User: The target is a TonB C-terminal domain-containing protein from the Telluria group.

Target sequence: MMFRFDLRLLGIALLCGSFAGRTAFAQEAEHPTHQADRSARVNLPGCARPQYPRSALLLEAEGTVTLSYLIGADGTVKESRVFRSSGNAELDEAARIALAKCRFDPAVVDGQPVEAWTKMQYLWKLDARPMYSF

Starting minibinder: MSKVDKFVKDLKETLKKNGLKFYIYYAYEYDEDGNRVASVIEFIESEEQEKIYIEVLKKYGLKVEEE

The two are predicted to dock like this:
Amino acid sequence: MMFRFDLRLLGIALLCGSFAGRTAFAQEAEHPTHQADRSARVNLPGCARPQYPRSALLLEAEGTVTLSYLIGADGTVKESRVFRSSGNAELDEAARIALAKCRFDPAVVDGQPVEAWTKMQYLWKLDARPMYSF
Amino acid sequence: MSKVDKFVKDLKETLKKNGLKFYIYYAYEYDEDGNRVASVIEFIESEEQEKIYIEVLKKYGLKVEEE
């Protein structure tokens, strides 16, 4: 329809205009709630990777260890635990110790950093072929 | 494409299909004897994400401890 010529000029505009001030805006139904929450996670640029333990390498041990870290509001590791073993205790311990030295971004709740547990998986893998087999 | 590369690619695709965000890093290094070793880190934000990691790990014949 053409808006060019407004024969509805007062009838419709009057009605719409009357309400415009009210619609200012009650739509701020946004007294908001929780925003921008996130869990704690590692900041990988601040992280040295663990070295493959020699004994585990000689046994060709591989696997995923699941680690739990209590990350302070300041991003530091307050506590670390092996949540699920890789099947090799040396791989588990090497990952736990090394990743505990990483920088973490803390959890955020309602825009505030808070202390919280995080959980991560770390895969130990000899890539391709062990040099000792053919 | 290495087995780890295939694993990481498939893991990311599977998490995406399930509407899950993911934070995954992986890298390769050489040990003292010149072997190439790989590492993959995944943050776990849900039980479903953890299950998918295990399923895809098994698909590529990568060791998983279940007991």

How does this design sit on the target?

Reply: Its second strand pairs with the target's backbone between Lys119 and Asp127. Its first strand lies against target Arg41, Leu44 and Arg49, and its second helix reaches target Thr64 and Arg84. All structures and outcomes here are a model's predictions, plausible but untested by experiment.

User: What does V40D/F43W do?

Reply: Binder Val40 pairs with and packs against target Leu123, while binder Phe43 touches target Arg41, Val42 and Met120. The substitutions are predicted to impair binding severely relative to the parent, meaning the best design so far. No reliable pose emerges. A charge beside leucine or the larger ring could be responsible.

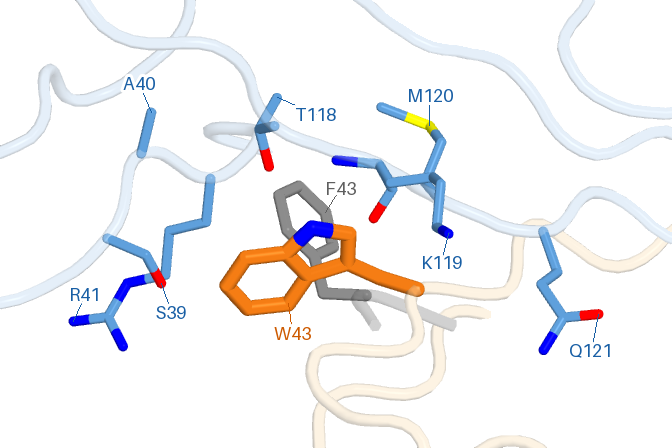
F43W overlaid on the parent's pose near target Arg41 and Met120, with the old side chain gray, the new one orange and target residues blue. Dashes in these pictures mark polar contacts in a single prediction; the discussion ignores those that don't recur across predictions.

User: And F43Y/Y53T?

Reply: Besides Phe43, this changes binder Tyr53, which hydrogen-bonds to target Thr64 and touches Gln121. Predicted binding is about the same, so the parent stays. The new tyrosine bonds to target Arg41's backbone, while the threonine only grazes Gln121. Gains and losses may cancel.

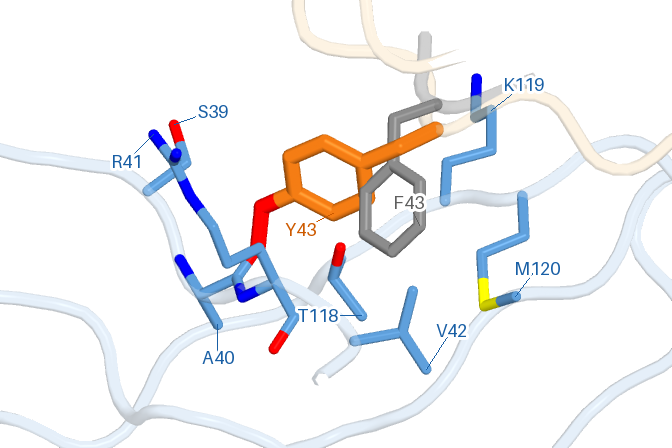
F43Y beside target Ala40, Arg41 and Met120.

User: What about D31F/A38L?

Reply: Binder Asp31 rests against target Leu57, and binder Ala38 pairs with target Lys125's backbone. The modelled interface deteriorates. Those contacts persist, and small packing changes elsewhere offer no clear explanation.

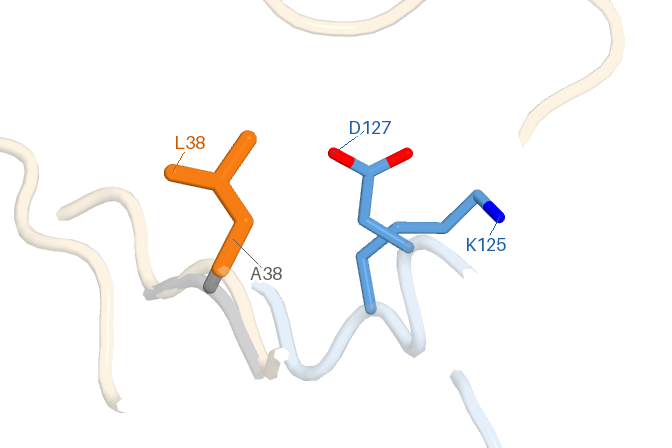
A38L beside target Lys125 and Asp127.

User: How does E42S/E50R fare?

Reply: Binder Glu42 hydrogen-bonds to target Gln121, and binder Glu50 forms salt bridges with target Arg84 and Lys119. The variant is predicted to bind much worse and cannot be placed reliably. Arginine facing positive charges is a plausible cause, though this round doesn't isolate it.

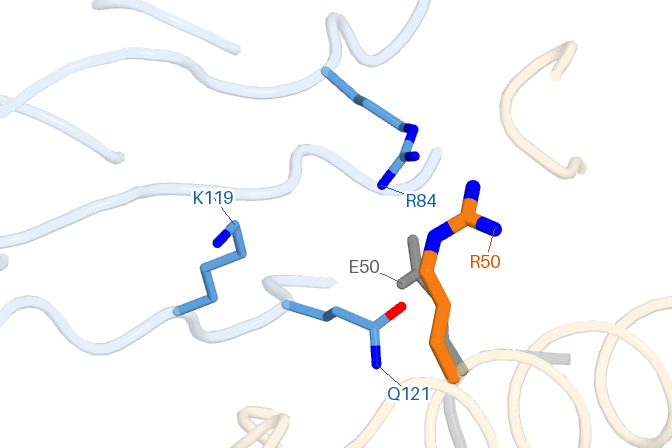
E50R near target Arg84, Lys119 and Gln121.

User: And E29Y alone?

Reply: Binder Glu29 forms a salt bridge with target Arg49. Replacing it is predicted to impair binding greatly. The pose becomes uncertain, probably because a neutral ring cannot supply that charge pairing.

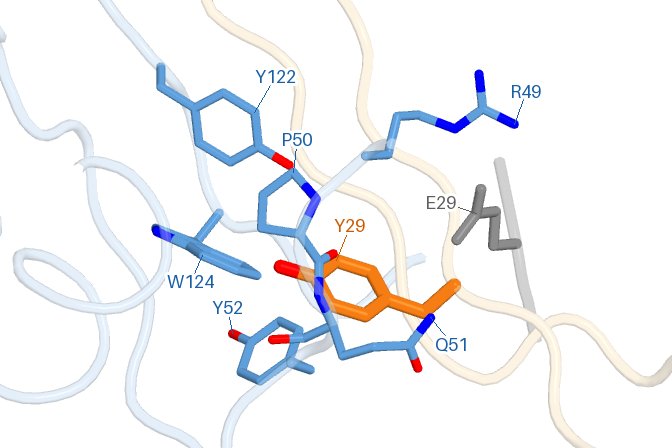
E29Y overlaid on the parent's pose near target Arg49, Tyr52 and Trp124.

User: What happens with Y25F/V37H?

Reply: Binder Tyr25 touches target Leu44, and binder Val37 sits against target Tyr52 and Leu126. The modelled interface improves, and this becomes the parent. Both new residues keep those partners, and binder Arg36 reaches target Pro130. Phenylalanine may suit the nonpolar leucine better, but either substitution could be responsible.

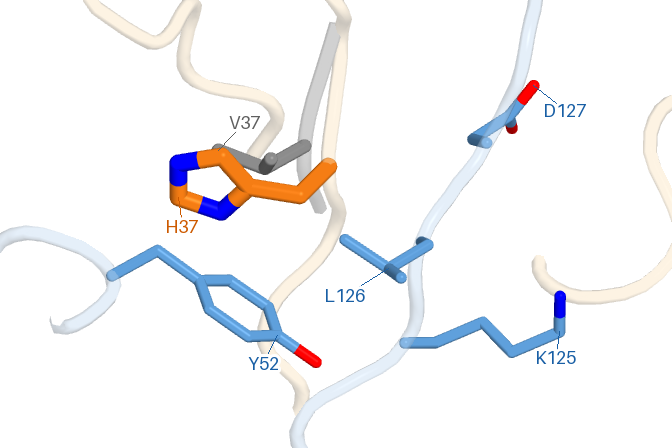
V37H beside target Tyr52 and Leu126.

User: What about E29T/I41F?

Reply: In this parent, binder Glu29 lies against target Arg49, and binder Ile41 against target Met120 and Tyr122. The design is predicted to bind far worse. Threonine scarcely reaches the arginine, while phenylalanine adds contacts with target Val42, Leu44 and Leu99. The pose shifts and other contacts disappear, so the extra local packing may come at the expense of overall fit.

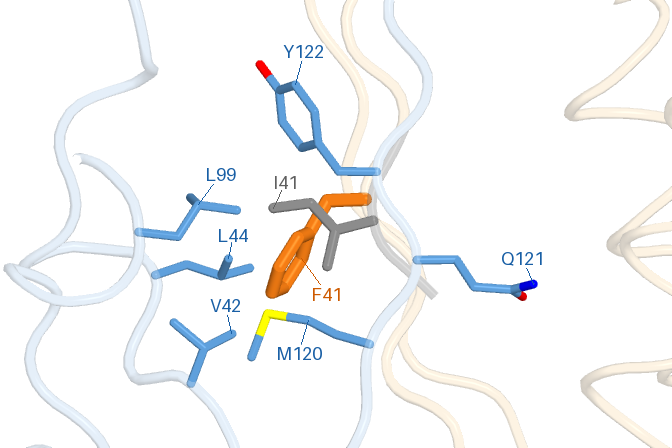
I41F among target Val42, Leu44, Leu99 and Tyr122.

User: And E42M/L62I?

Reply: Binder Glu42 pairs with target Gln121's backbone, and binder Leu62 touches target Lys125. These substitutions are predicted to improve binding, and both carry forward. Methionine preserves the pairing, isoleucine adds target Leu123, and binder Ser39 and Glu50 gain hydrogen bonds to target Tyr122 and Gln121, respectively. A closer fit along the strand may explain the gain.

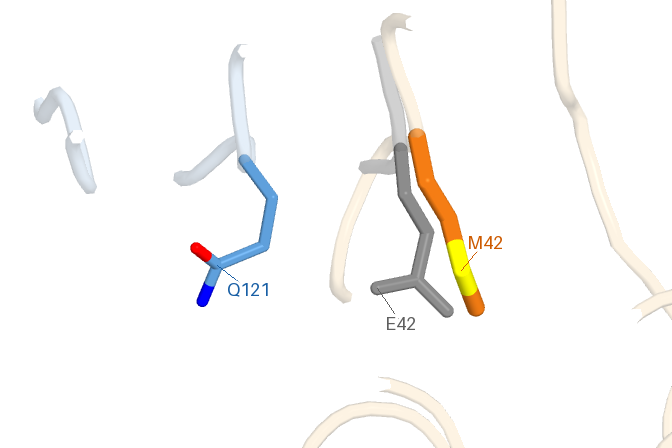
E42M beside target Gln121.

User: What does A27I/F43W do?

Reply: Binder Ala27 just brushes target Arg49, and binder Phe43 still meets target Arg41, Val42 and Met120. The modelled interface deteriorates sharply, leaving no dependable pose. Both rounds containing F43W fare badly, which casts suspicion on its bulk, though neither tests it alone.

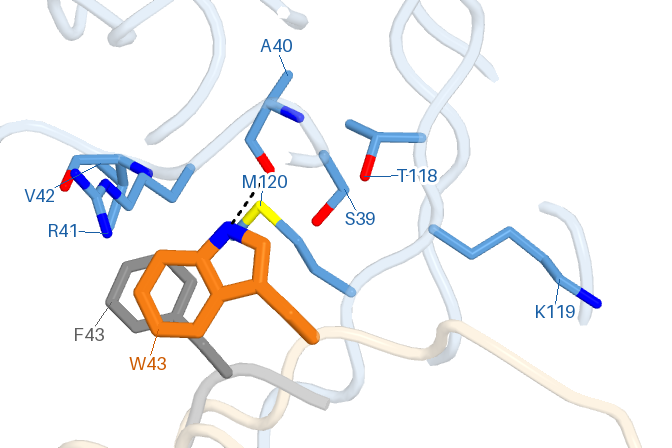
F43W near target Arg41, Val42 and Met120.

User: How about I41S/M42T?

Reply: Binder Ile41 packs against target Tyr122, and binder Met42 pairs with target Gln121. Much worse binding is predicted, with no settled placement. Serine probably gives up useful nonpolar packing, although threonine's share is unknown.

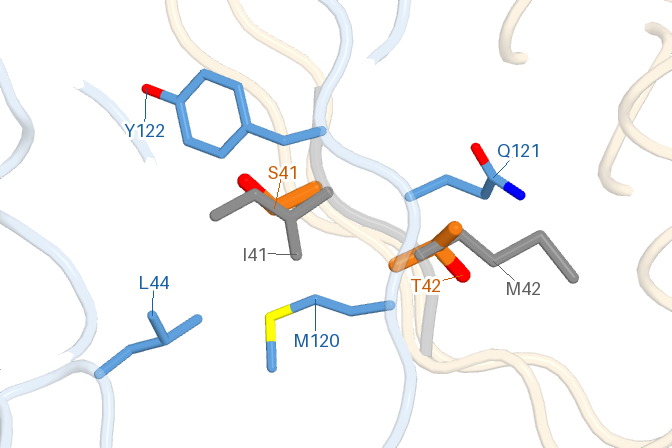
I41S/M42T overlaid on the parent's pose near target Met120, Gln121 and Tyr122.

User: And F43Y/Y53F?

Reply: Binder Phe43 lies against target Arg41, Val42 and Met120, while binder Tyr53 bonds to target Thr64. The pair is predicted to impair binding heavily, and the pose is unreliable. Phenylalanine lacks the hydroxyl for that bond, but F43Y/Y53T loses the bond harmlessly in an earlier parent, so this explanation is incomplete.

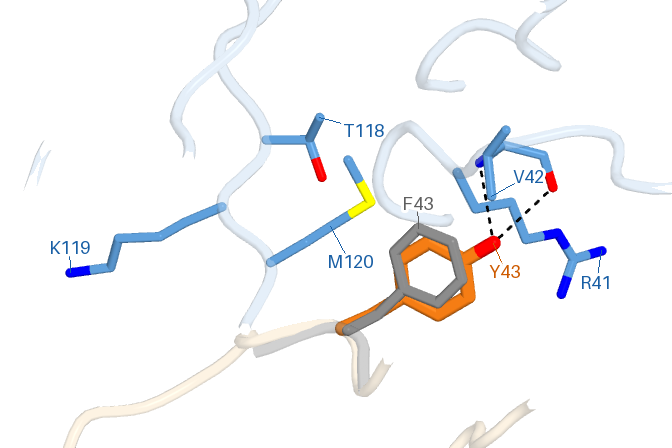
F43Y near target Arg41, Val42 and Met120.

User: What comes of R36N/Y53P?

Reply: Binder Arg36 bonds to the backbone of target Asp127 and Ala128 and forms a salt bridge with that aspartate. Binder Tyr53 meets target Thr64 and Gln121. The variant is predicted to bind far worse, without a trustworthy pose. Asparagine removes a charge, and proline likely disrupts the helix.

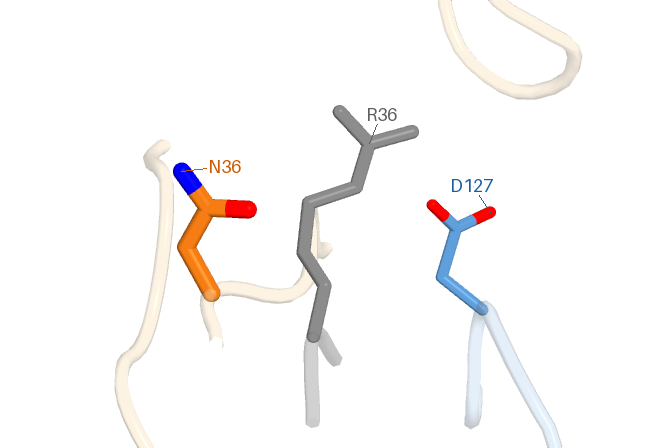
R36N overlaid on the parent's pose beside target Asp127.

User: And F43K alone?

Reply: This removes the binder ring resting on target Arg41, Val42 and Met120. The modelled interface improves greatly, giving a new parent. Lysine hydrogen-bonds to target Ser39 and the backbone of Ala40 while still touching Val42. Binder Tyr23 also leaves target Arg41 and bonds to the backbone of target Val42 and Leu44. A flexible chain with a polar tip seems to suit this loop better than the rings do.

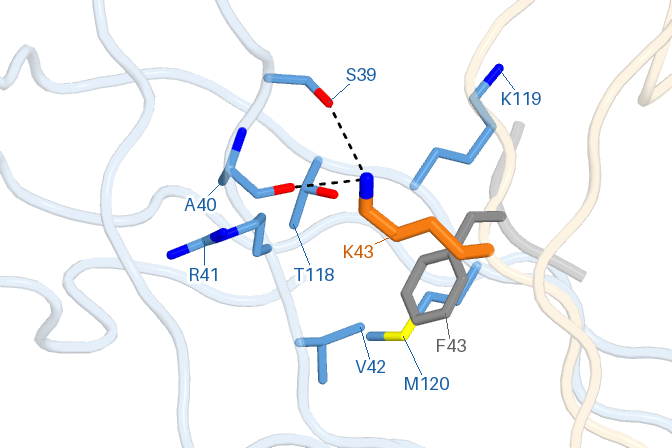
F43K beside target Ser39, Ala40 and Val42.

User: What does Y53L do?

Reply: Binder Tyr53 still bonds to target Thr64 and packs against it and Gln121. Leucine is predicted to impair binding severely. It keeps only the glutamine contact, while binder Leu57 loses target Leu123 and binder Ile62 loses target Lys125. Tyrosine apparently helps seat the helix in this parent, even though the starting design tolerates threonine alongside F43Y.

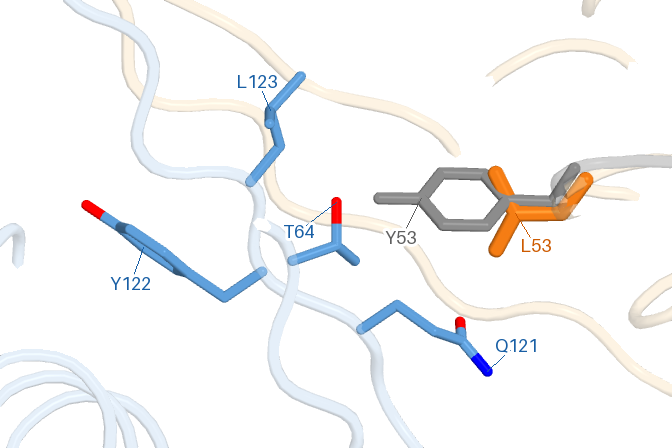
Y53L near target Thr64, Gln121 and Leu123.

User: How about Y23F?

Reply: Binder Tyr23 packs against target Val42 and Leu44 and bonds to their backbone. The design is predicted to bind much worse. Phenylalanine makes only glancing contact with that leucine. Since only the hydroxyl is removed, its hydrogen bonds probably anchor the ring.

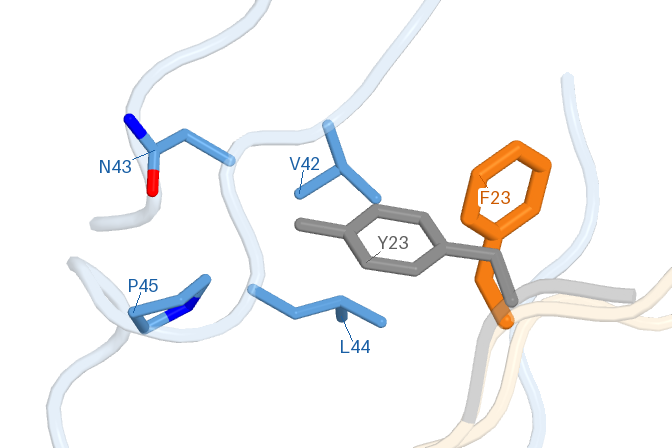
Y23F beside target Val42 and Leu44.

User: And H37V/Y53F?

Reply: Binder His37 touches target Tyr52 and Leu126, and binder Tyr53 bonds to target Thr64. The modelled interface deteriorates badly, and no convincing pose remains. Valine makes the same contacts as histidine in the starting design, so the missing hydroxyl is the likelier cause, though it isn't isolated.

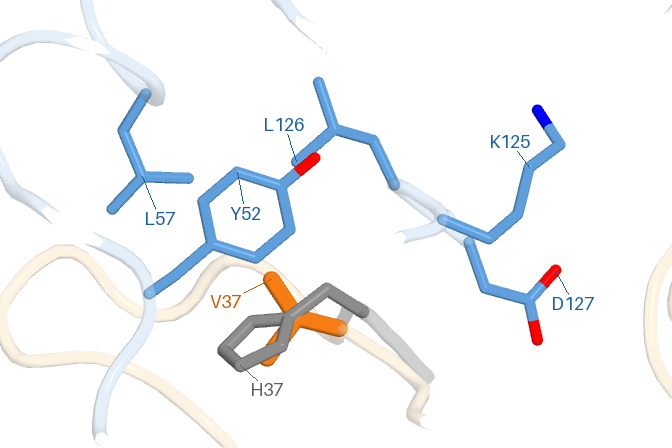
H37V beside target Tyr52 and Leu126.

User: What about Y23W/A27N?

Reply: Binder Tyr23 holds the backbone of target Val42 and Leu44, while binder Ala27 skims target Arg49. Far worse binding is predicted. Tryptophan hardly reaches the leucine, asparagine adds nothing evident, and binder Lys43 loses its bond to target Ser39. A larger ring apparently cannot reproduce tyrosine's bonding geometry.

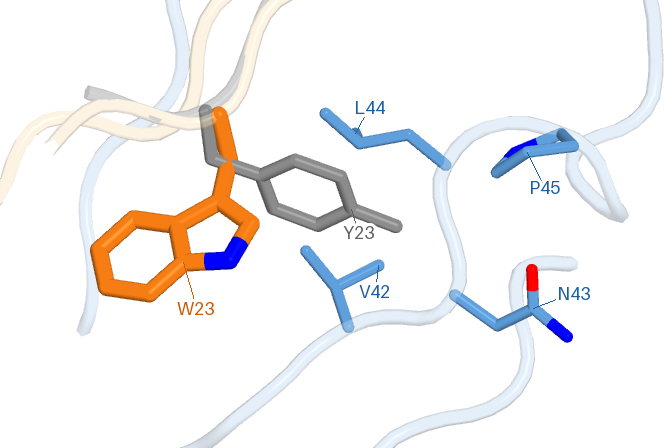
Y23W near target Val42, Leu44 and Pro45.

User: How does E29A/E50K fare?

Reply: Binder Glu29 pairs with target Arg49, and binder Glu50 with target Arg84 and Lys119, also bonding to Gln121. The substitutions are predicted to impair binding greatly. The binder adopts a different pose, with alanine against target Tyr122 and lysine lacking a consistent partner. The lost salt bridges probably help orient it.

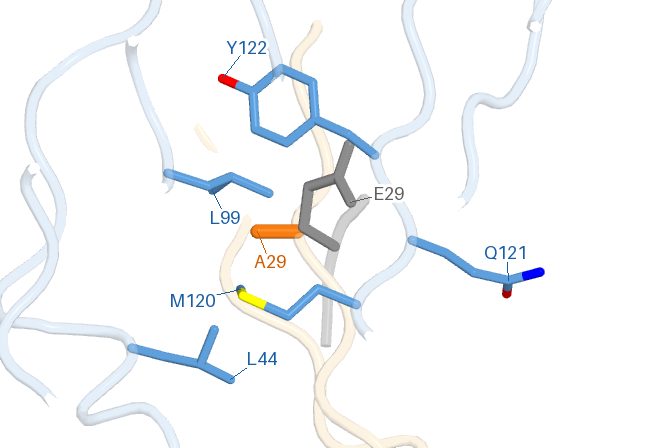
E29A near target Met120 and Tyr122, with the parent overlaid on the variant's pose.

User: And R36K/Y53W?

Reply: Binder Arg36 forms a salt bridge with target Asp127 but lies near the like-charged target Arg129. Binder Tyr53 meets target Thr64 and Gln121. The variant is predicted to bind worse. The favorable contacts survive, and tryptophan adds target Leu123. However, binder Glu32 loses its salt bridge to target Arg54, and binder Glu50 its bond to target Gln121, which may outweigh the added packing.

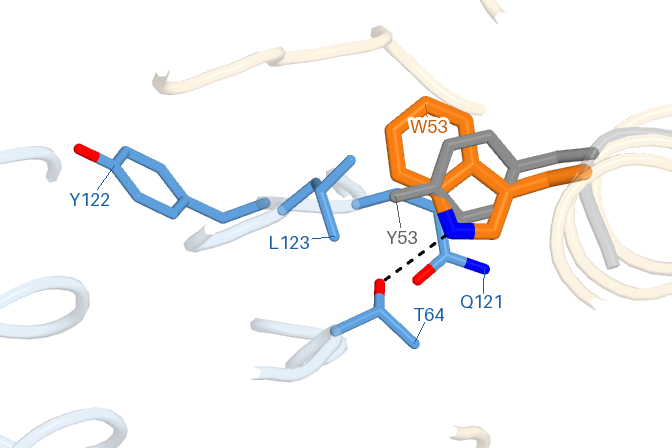
Y53W beside target Thr64, Gln121 and Leu123.

User: Which design is best overall?

Reply: The one carrying Y25F/V37H/E42M/F43K/L62I. It has a confidently modelled interface and is predicted to bind far better than the start.

Its sequence: MSKVDKFVKDLKETLKKNGLKFYIFYAYEYDEDGNRHASVIMKIESEEQEKIYIEVLKKYGIKVEEE

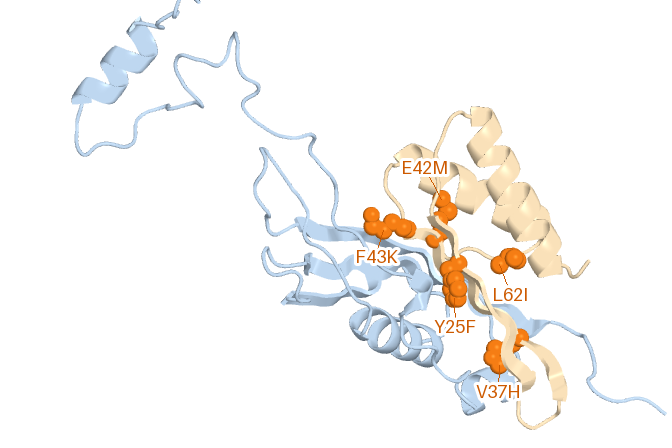
The whole final complex, with the target pale blue, the binder pale orange and the substituted side chains as orange spheres.

User: What does this target want from a binder?

Reply: The predictions favor a binder strand, roughly positions 36 to 44, paired with the target's backbone from Lys119 to Asp127. Binder Val40, Ile41 and Ile44 supply moderately sized nonpolar side chains along it. Around target Ser39 to Leu44, the predictions favor hydrogen bonds from lysine at binder position 43 and tyrosine at 23. Tyrosine is also preferred at binder position 53, facing target Thr64. Single substitutions support each of these three choices.

Acidic side chains at binder positions 29 and 50 complement target Arg49, Arg84 and Lys119, while binder Arg36 complements target Asp127. Binder Phe25 with His37, and Met42 with Ile62, are supported only as pairs.

The predictions argue against removing or reversing those acidic charges and against stripping the hydroxyls from binder Tyr23 and Tyr53. With less certainty, because the substitutions come paired, they also disfavor polar residues at binder positions 40 and 41, large rings at 41, tryptophan at 23 or 43, and proline in the second helix.